Side-chain swaps in a minibinder against a Deinococcus sensory transduction regulator

The target is the sensory transduction regulator from Deinococcus: MTESAEHAPTALVPTRYATEVLEFLAEEGFRPSLDDEGDVVFKYEGGWYFLVTSKEDATYFALYHLRFWSLDDAAERLRAHEAAALAHMNIRVGRITVLDDNVSASVDAYLPDDQAWRSLLMRNLSGLQALVRAFRDSMHAQLEN

The starting minibinder is: MVDELVSRMNRVTDVSDENTLLVIAEVGREKGLSDEQIREIQEIFDTAQSFLDFAARVRKLLA

Modelled complex:
């Protein structure tokens, strides 16, 4: 769709990569949108995700699920590091990053060409969800004990 | 208030849209929010682009 210049404020122009990802996700049944940085954002199963599309480089895949767990203190942060280590042992893809006050997850990779992301997006989304679930299960087991 | 809501949302074991909407309602009732305020927070959850967008918009709503 071509934006009308008569009514548009200064609008972020999506990269070709972002445009293709928007179309792909819409066809898959998502409701994606472009954020202020030019990345494609979407909600899935109660969580917010984005794919880095603001750079015109479809050979760099970077899918993020930020701030999916809040950390209240240093003791919980230590437990989160342990949960992340266990999740990494059990789930084949992705990375949990434990920060000062939150936990985030990501999958990033260089791809062999600018079309490979199409075959990887749904698989990596599923893998990232499995990683996050493993992390959450580990955290909840620790709280019960 | 927003910090407590986020903490409760993050501690849902089976994360889904439905379960998150239920937690929003549960916390909202516990904190004395009206049914309209709860619906507004749930709408923010449905339309926000990120956790930070959600949190900022809820803070603004409840200010």
């Amino acid at each position: 769709m071509t934006e009308s210049a008569e009514h548009a404020p200064t609008a972020l122009v999506p990269t070709r990569y972002a445009t293709e990802v928007l179309e792909f996700l819409a066809e898959e049944g998502f409701r994606p949108s472009l954020d202020d940085e030019g990345d494609v954002v979407f909600k899935y199963e109660g969580g917010w995700y984005f794919l880095v599309t603001s750079k015109e480089d479809a050979t760099y895949f970077a899918l993020y699920h930020l701030r999916f767990w809040s950390l209240d203190d240093a003791a919980e942060r230590l437990r989160a590091h342990e949960a992340a280590a266990l999740a990494h042992m059990n789930i084949r893809v992705g990375r949990i990053t434990v920060l000062d006050d939150n936990v985030s997850a990501s999958v990033d990779a260089y791809l062999p060409d600018d079309q490979a992301w199409r075959s990887l997006l749904m698989r990596n989304l599923s893998g990232l969800q499995a990683l996050v679930r493993a992390f959450r299960d580990s955290m909840h087991a620790q709280l019960e004990n | 208030m927003v910090d407590e809501l986020v903490s409760r949302m993050n501690r849902v074991t089976d994360v889904s849209d439905e379960n998150t909407l239920l937690v929003i309602a549960e916390v909202g009732r516990e904190k004395g929010l009206s049914d309209e305020q709860i619906r507004e927070i749930q709408e923010i959850f449905d339309t926000a682009q990120s956790f930070l967008d959600f949190a900022a918009r809820v803070r603004k709503l409840l200010a």

All structures here are computational predictions, and every outcome is calculated from the modelled interface rather than measured.

The first variant is A48L. In the starting design, our initial template, binder A48 sits in a loop, resting against target W48 and making a backbone hydrogen bond to it. The swap ranks far worse, and the binder can no longer be placed reliably on the target. Probably the loop lies too close to the tryptophan to admit a leucine.

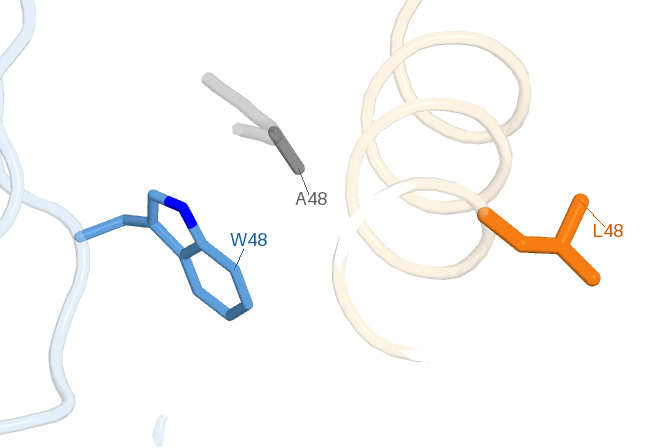
A48L overlaid on the template's pose beside target W48, with the old side chain gray, the new one orange and target residues blue. Here and below, any dashes link polar atoms that lie close in one sampled model; some don't hold up in repeat predictions, and the text doesn't count them.

F45L+L52D changes two binder helices. F45, in helix 3, lies against target K43, G46 and W48 and has a backbone hydrogen bond to K43, while L52, in helix 4, leans on target R67. The pair is computed to be unfavorable. No dependable complex emerges; losing either the aromatic ring or the leucine's nonpolar surface could be responsible.

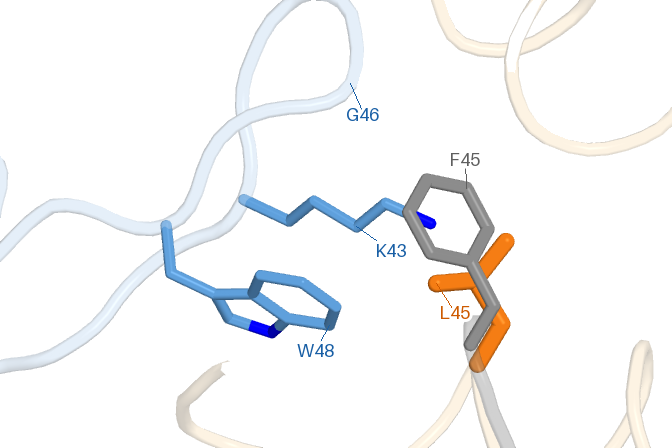
F45L with target K43, G46 and W48.

In F51M, the residue replaced is a helix 4 phenylalanine that touches target W48 and R67. This ranks better and becomes the template. Methionine keeps only the W48 contact, so the contacts alone do not explain the gain, though a slimmer side chain may fit here more easily than a ring.

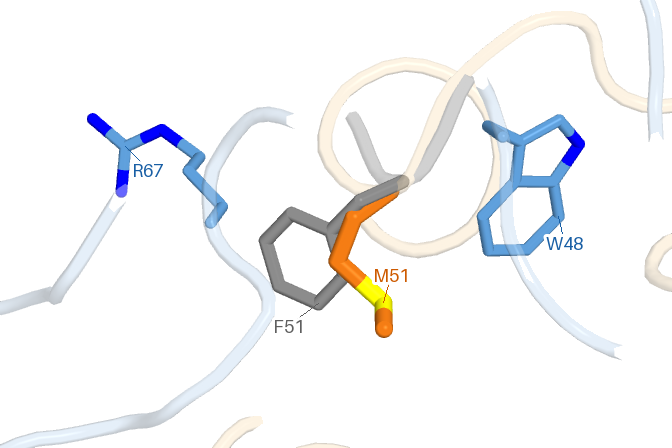
F51M with target W48 and R67.

D17G+Q49W replaces two polar binder residues. D17, in helix 2, hydrogen bonds to the backbone of target G46. Loop residue Q49 hydrogen bonds to target S33 and the L34 backbone, and lies against D35 and V41. The variant is computed to be strongly unfavorable, with no trustworthy placement. Both swaps probably sacrifice hydrogen bonds, but their shares cannot be separated.

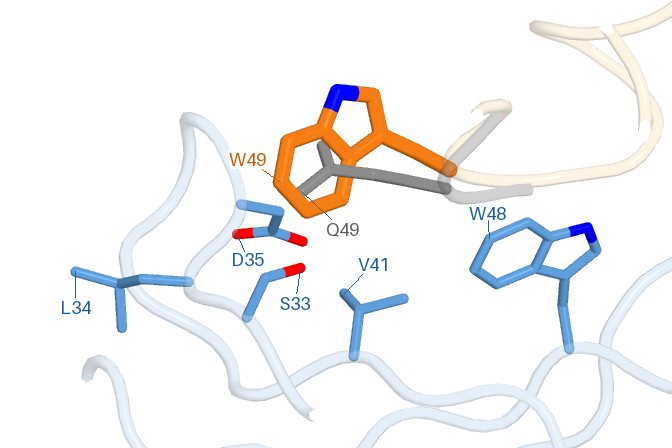
Q49W with target S33, L34, D35, V41 and W48.

V15N+S50F alters two binder loops, where V15 contacts target G46 and R136 and S50 only grazes target W48. It ranks far below the template, and the binding geometry becomes uncertain. Asparagine may be too polar for the valine's place, or phenylalanine may crowd the tryptophan.

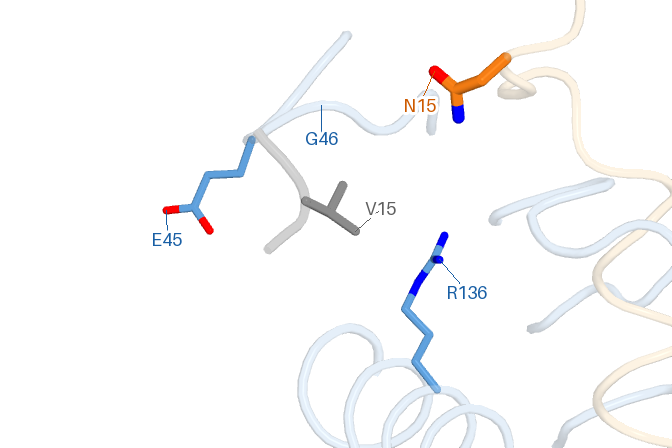
V15N overlaid on the template's pose, with target E45, G46 and R136.

R11V takes us to helix 1. Binder R11 lies on target W69, hydrogen bonds to the S70 backbone and forms salt bridges with D72 and E76. Valine is computed to be very unfavorable, leaving no convincing model of the complex. A short, neutral side chain cannot pair with those carboxylates, which is the likely cost.

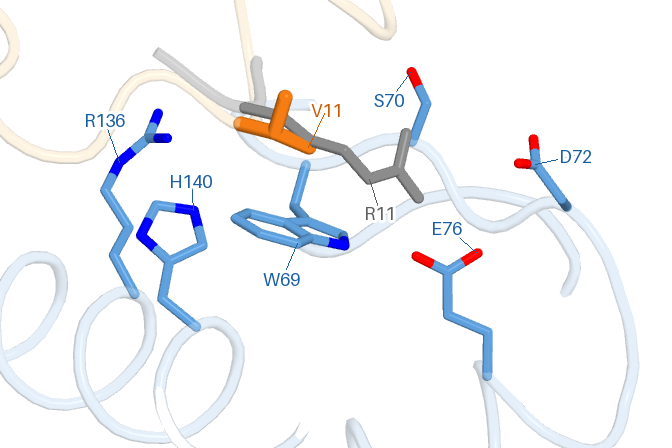
R11V with target W69, S70, D72, E76, R136 and H140.

R11K replaces the same arginine, again facing target W69, S70, D72 and E76. The swap ranks better and joins F51M in the template. Lysine preserves the salt bridges, the hydrogen bond and the W69 contact, and also settles against S70. It seems to deliver the positive charge this acidic patch favors with a closer fit.

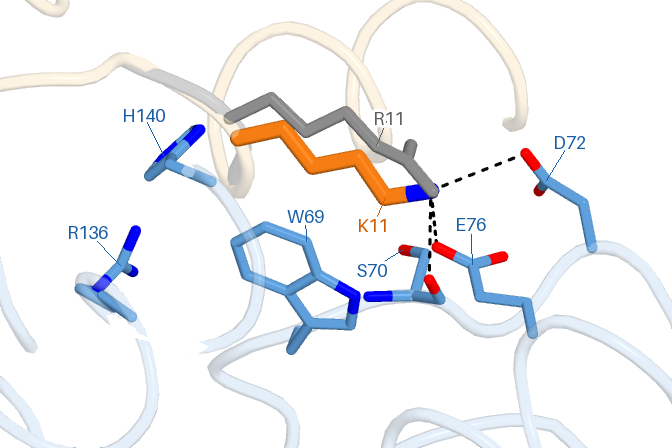
R11K with target W69, S70, D72, E76, R136 and H140.

Next is N10R+D17P. Binder N10, in helix 1, nestles against target F68 and W69, hydrogen bonds to S70 and the R67 backbone, and uses its own backbone to bond to R136. Binder D17 bonds to the target's G46 backbone. The result ranks much worse, and its position on the target is unresolved. Arginine may overfill the asparagine's site, while proline removes a hydrogen-bonding side chain and constrains the backbone.

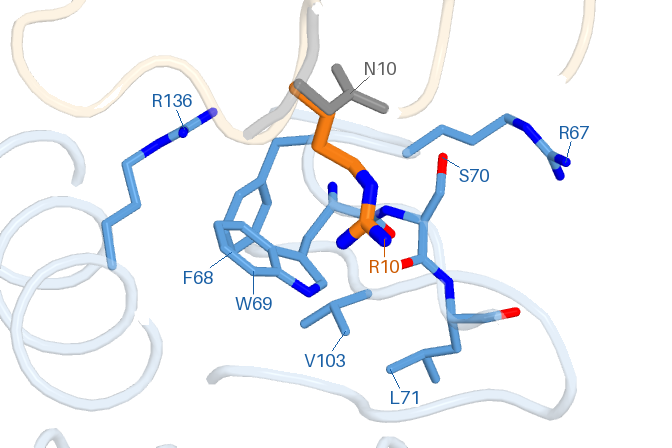
N10R overlaid on the template's pose, with target R67, F68, W69, S70, L71, V103 and R136.

M51Y puts a ring where the binder's methionine meets target W48. It is computed to be unfavorable. Tyrosine touches both W48 and R67, and binder D46 gains a salt bridge to target R31, so added contacts do not guarantee a better rank. With phenylalanine and tyrosine both behind methionine, aromatic bulk appears ill suited to this position.

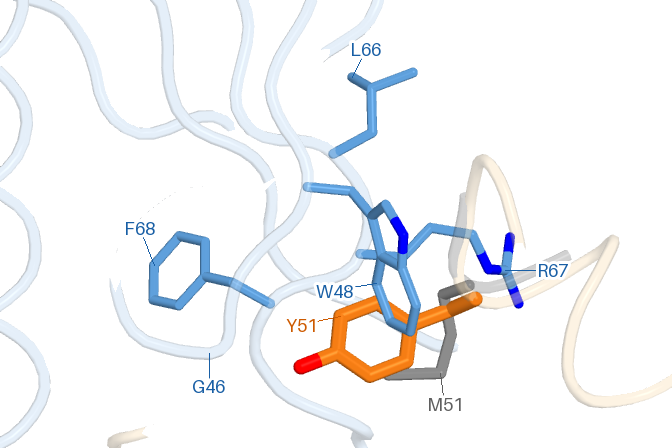
M51Y with target G46, W48, L66, R67 and F68.

F54V shortens another helix 4 residue that rests on target W48. This variant ranks far worse and cannot be positioned with confidence. Valine probably falls short of the tryptophan, and it may also support the binder's helix less well.

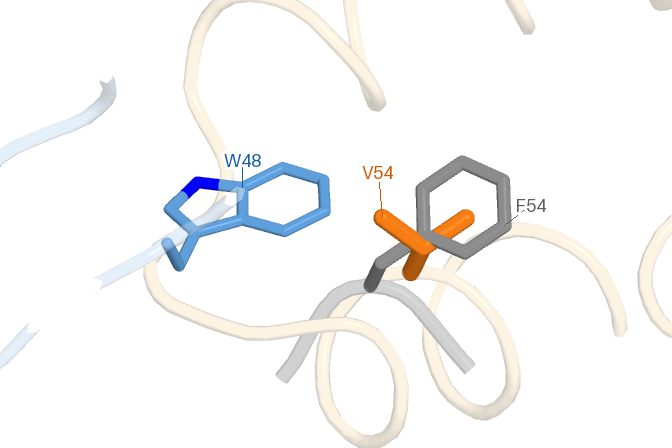
F54V with target W48.

S7Y+N10A pairs two swaps in helix 1. Binder S7 just brushes target S70 and D72, whereas N10 engages target R67, F68, W69, S70 and R136. Together they are computed to be highly unfavorable, and no reliable interface is predicted. Alanine cannot make the asparagine's side-chain hydrogen bonds, but the bulky tyrosine could also contribute.

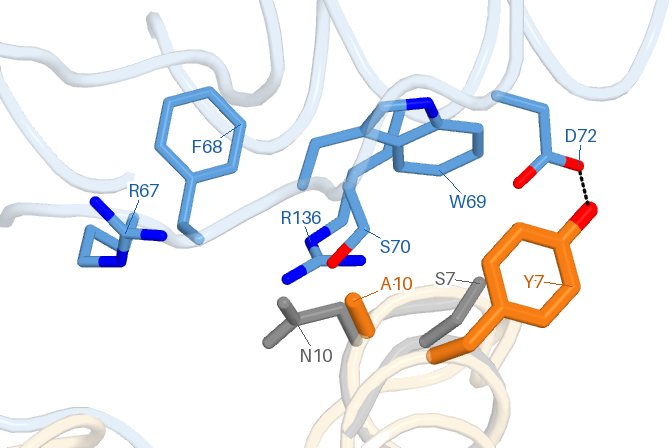
S7Y+N10A with target R67, F68, W69, S70, D72 and R136.

With A48S+F54K, both binder residues being replaced contact target W48. The variant ranks far worse, its docking left in doubt. A hydroxyl and a charge plausibly make poor substitutes for the nonpolar surfaces around the indole ring, although neither swap is tested alone.

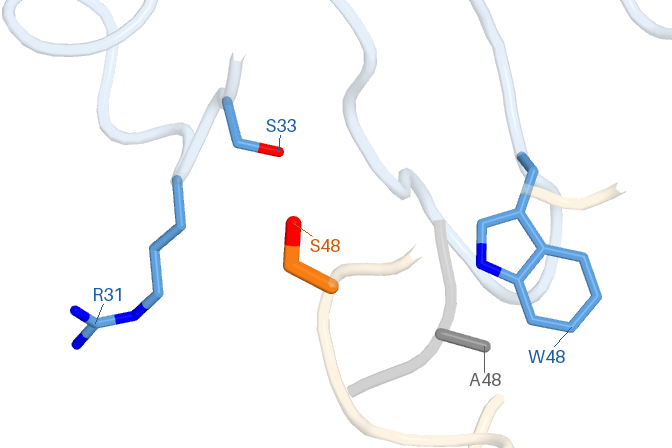
A48S overlaid on the template's pose, with target R31, S33 and W48.

S7D changes only the binder serine at the fringe of target S70 and D72. It ranks worse. The aspartate ends up near D72, and binder N10 loses its hydrogen bond to the target's R67 backbone. Repulsion between the carboxylates is the likely cause, suggesting that charge matters even where contact is slight.

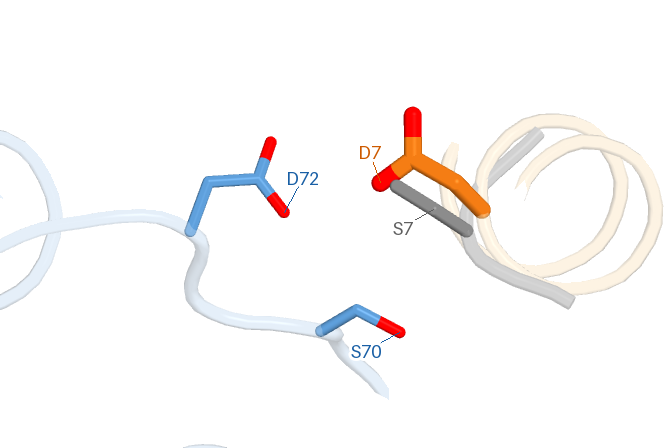
S7D with target S70 and D72.

M51R+F54Q exchanges two helix 4 side chains that lie against target W48. The combination is computed to be strongly unfavorable and yields no credible bound arrangement. As with the other replacements of binder F54, lost hydrophobic cover for the tryptophan is a reasonable explanation, though the arginine may share the blame.

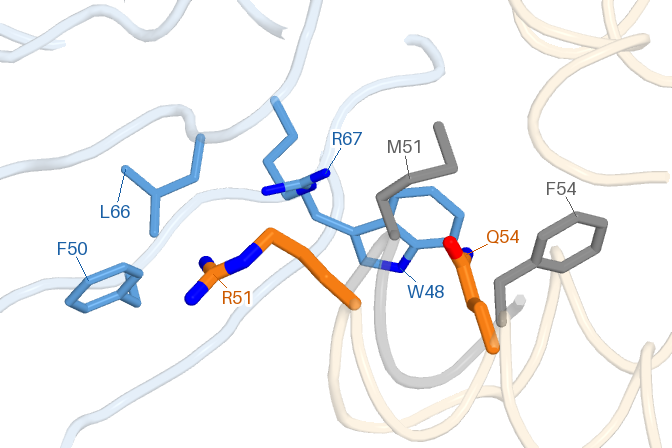
M51R+F54Q overlaid on the template's pose, with target W48, F50, L66 and R67.

F45W+L52Q revisits binder F45, which in this template touches target K43 and W48, and binder L52, which touches target R67. It ranks much worse, and the model is too uncertain to read contacts from. Tryptophan may be too large, or glutamine too polar to lie along the arginine's aliphatic stem.

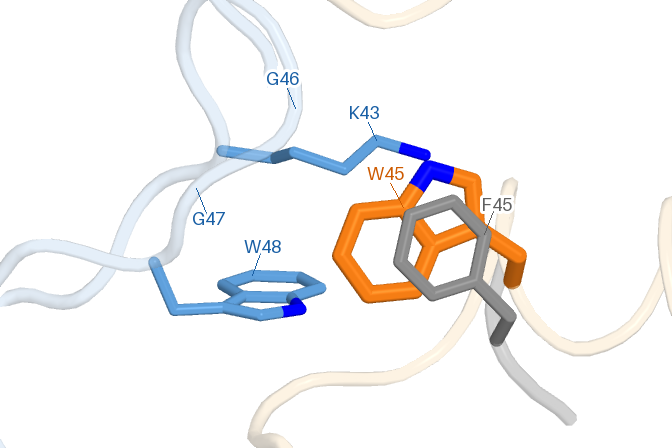
F45W with target K43, G46, G47 and W48.

V12A+M51V trims two binder side chains: loop residue V12, in glancing contact with target R136 and H140, and M51, on target W48. The pair is computed to be favorable, and both swaps enter the template. A12 makes a backbone hydrogen bond to target R136, and V51 meets both W48 and R67. Binder N10 trades its bond to the target's R67 backbone for one to the S70 backbone. Alanine may let the loop approach more closely, and valine may fit compactly beside the tryptophan, but the credit belongs to the pair.

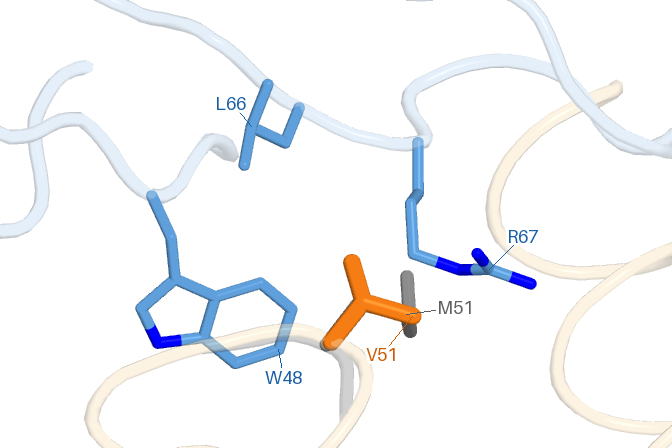
M51V with target W48, L66 and R67.

A12I enlarges the binder alanine whose backbone now bonds to target R136. The swap ranks worse. That hydrogen bond disappears and isoleucine merely skims R136 and H140, although binder V15 picks up contact with R136. Isoleucine behaves much as valine did here, which suggests that a branched side chain holds the backbone away.

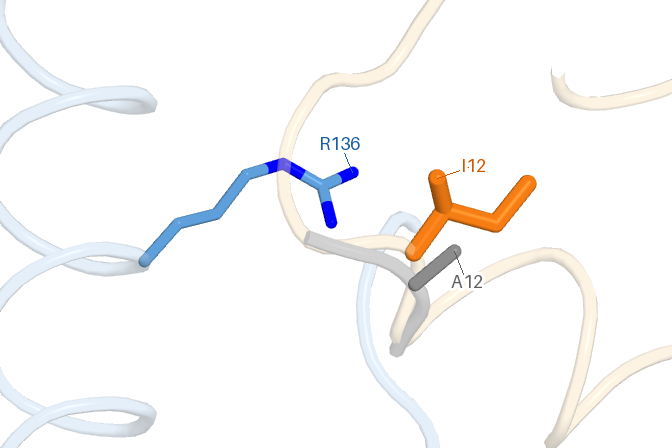
A12I with target R136.

T13Y changes the next binder loop residue, which has only marginal contact with target R136 and H140. Its rank is essentially unchanged, so the template keeps threonine. Tyrosine lies against H140 and binder V15 gains contact with target R136, but these additions apparently count for little.

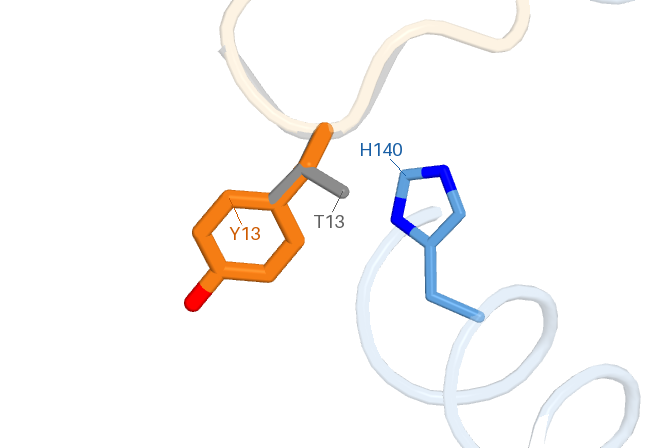
T13Y with target H140.

K11T replaces the binder lysine that rests on target W69 and S70, bonds to the S70 backbone and pairs with D72 and E76, while its own backbone bonds to H140. Threonine is computed to be very unfavorable. It keeps the W69 contact and the H140 bond but loses the salt bridges and the S70 interactions. Binder A12 also loses its bond to target R136, and gains between binder N10 and target R67 and between binder V15 and target R136 do not compensate. Together with R11V, this points to a need for a long, positive side chain.

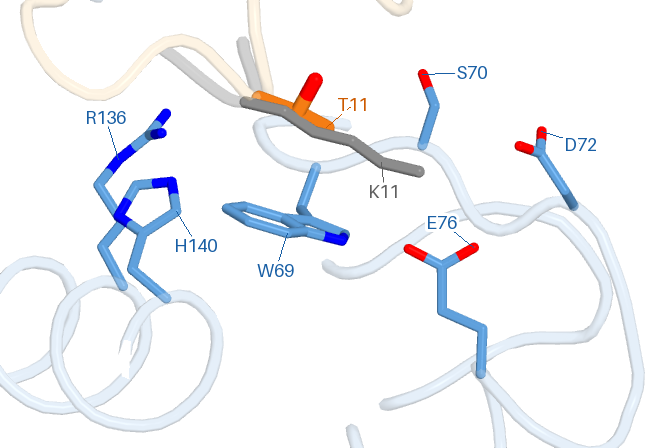
K11T with target W69, S70, D72, E76, R136 and H140.

The best design overall carries R11K+V12A+F51V relative to the start, ranks far better than it, and has a confidently predicted interface. Its sequence is: MVDELVSRMNKATDVSDENTLLVIAEVGREKGLSDEQIREIQEIFDTAQSVLDFAARVRKLLA

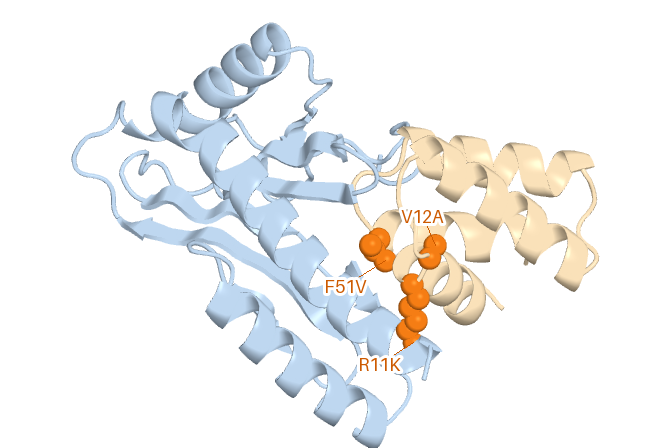
The final complex, with the target pale blue, the binder pale orange and the side chains that differ from the start as orange spheres.

The predictions favor a binder that engages two regions of this target. Around target F68, W69, S70, D72 and E76, they favor asparagine at binder position 10 for its hydrogen bonds and a long cation at 11, with lysine ahead of arginine. Alanine at 12 appears to let the backbone reach target R136. Avoid short neutral residues at 11, branched ones at 12 and a negative charge at 7.

Around target W48, the predictions favor nonpolar binder side chains of particular sizes: alanine at 48, phenylalanine at 54, and methionine or valine in preference to a ring at 51. Binder F45 and L52 extend the packing to target K43 and R67, while binder D17 and Q49 supply hydrogen bonds; all seem worth keeping, though they are changed only in paired swaps. Avoid extra bulk at 48, a smaller residue at 54, and polar or charged replacements for the side chains that cover the tryptophan.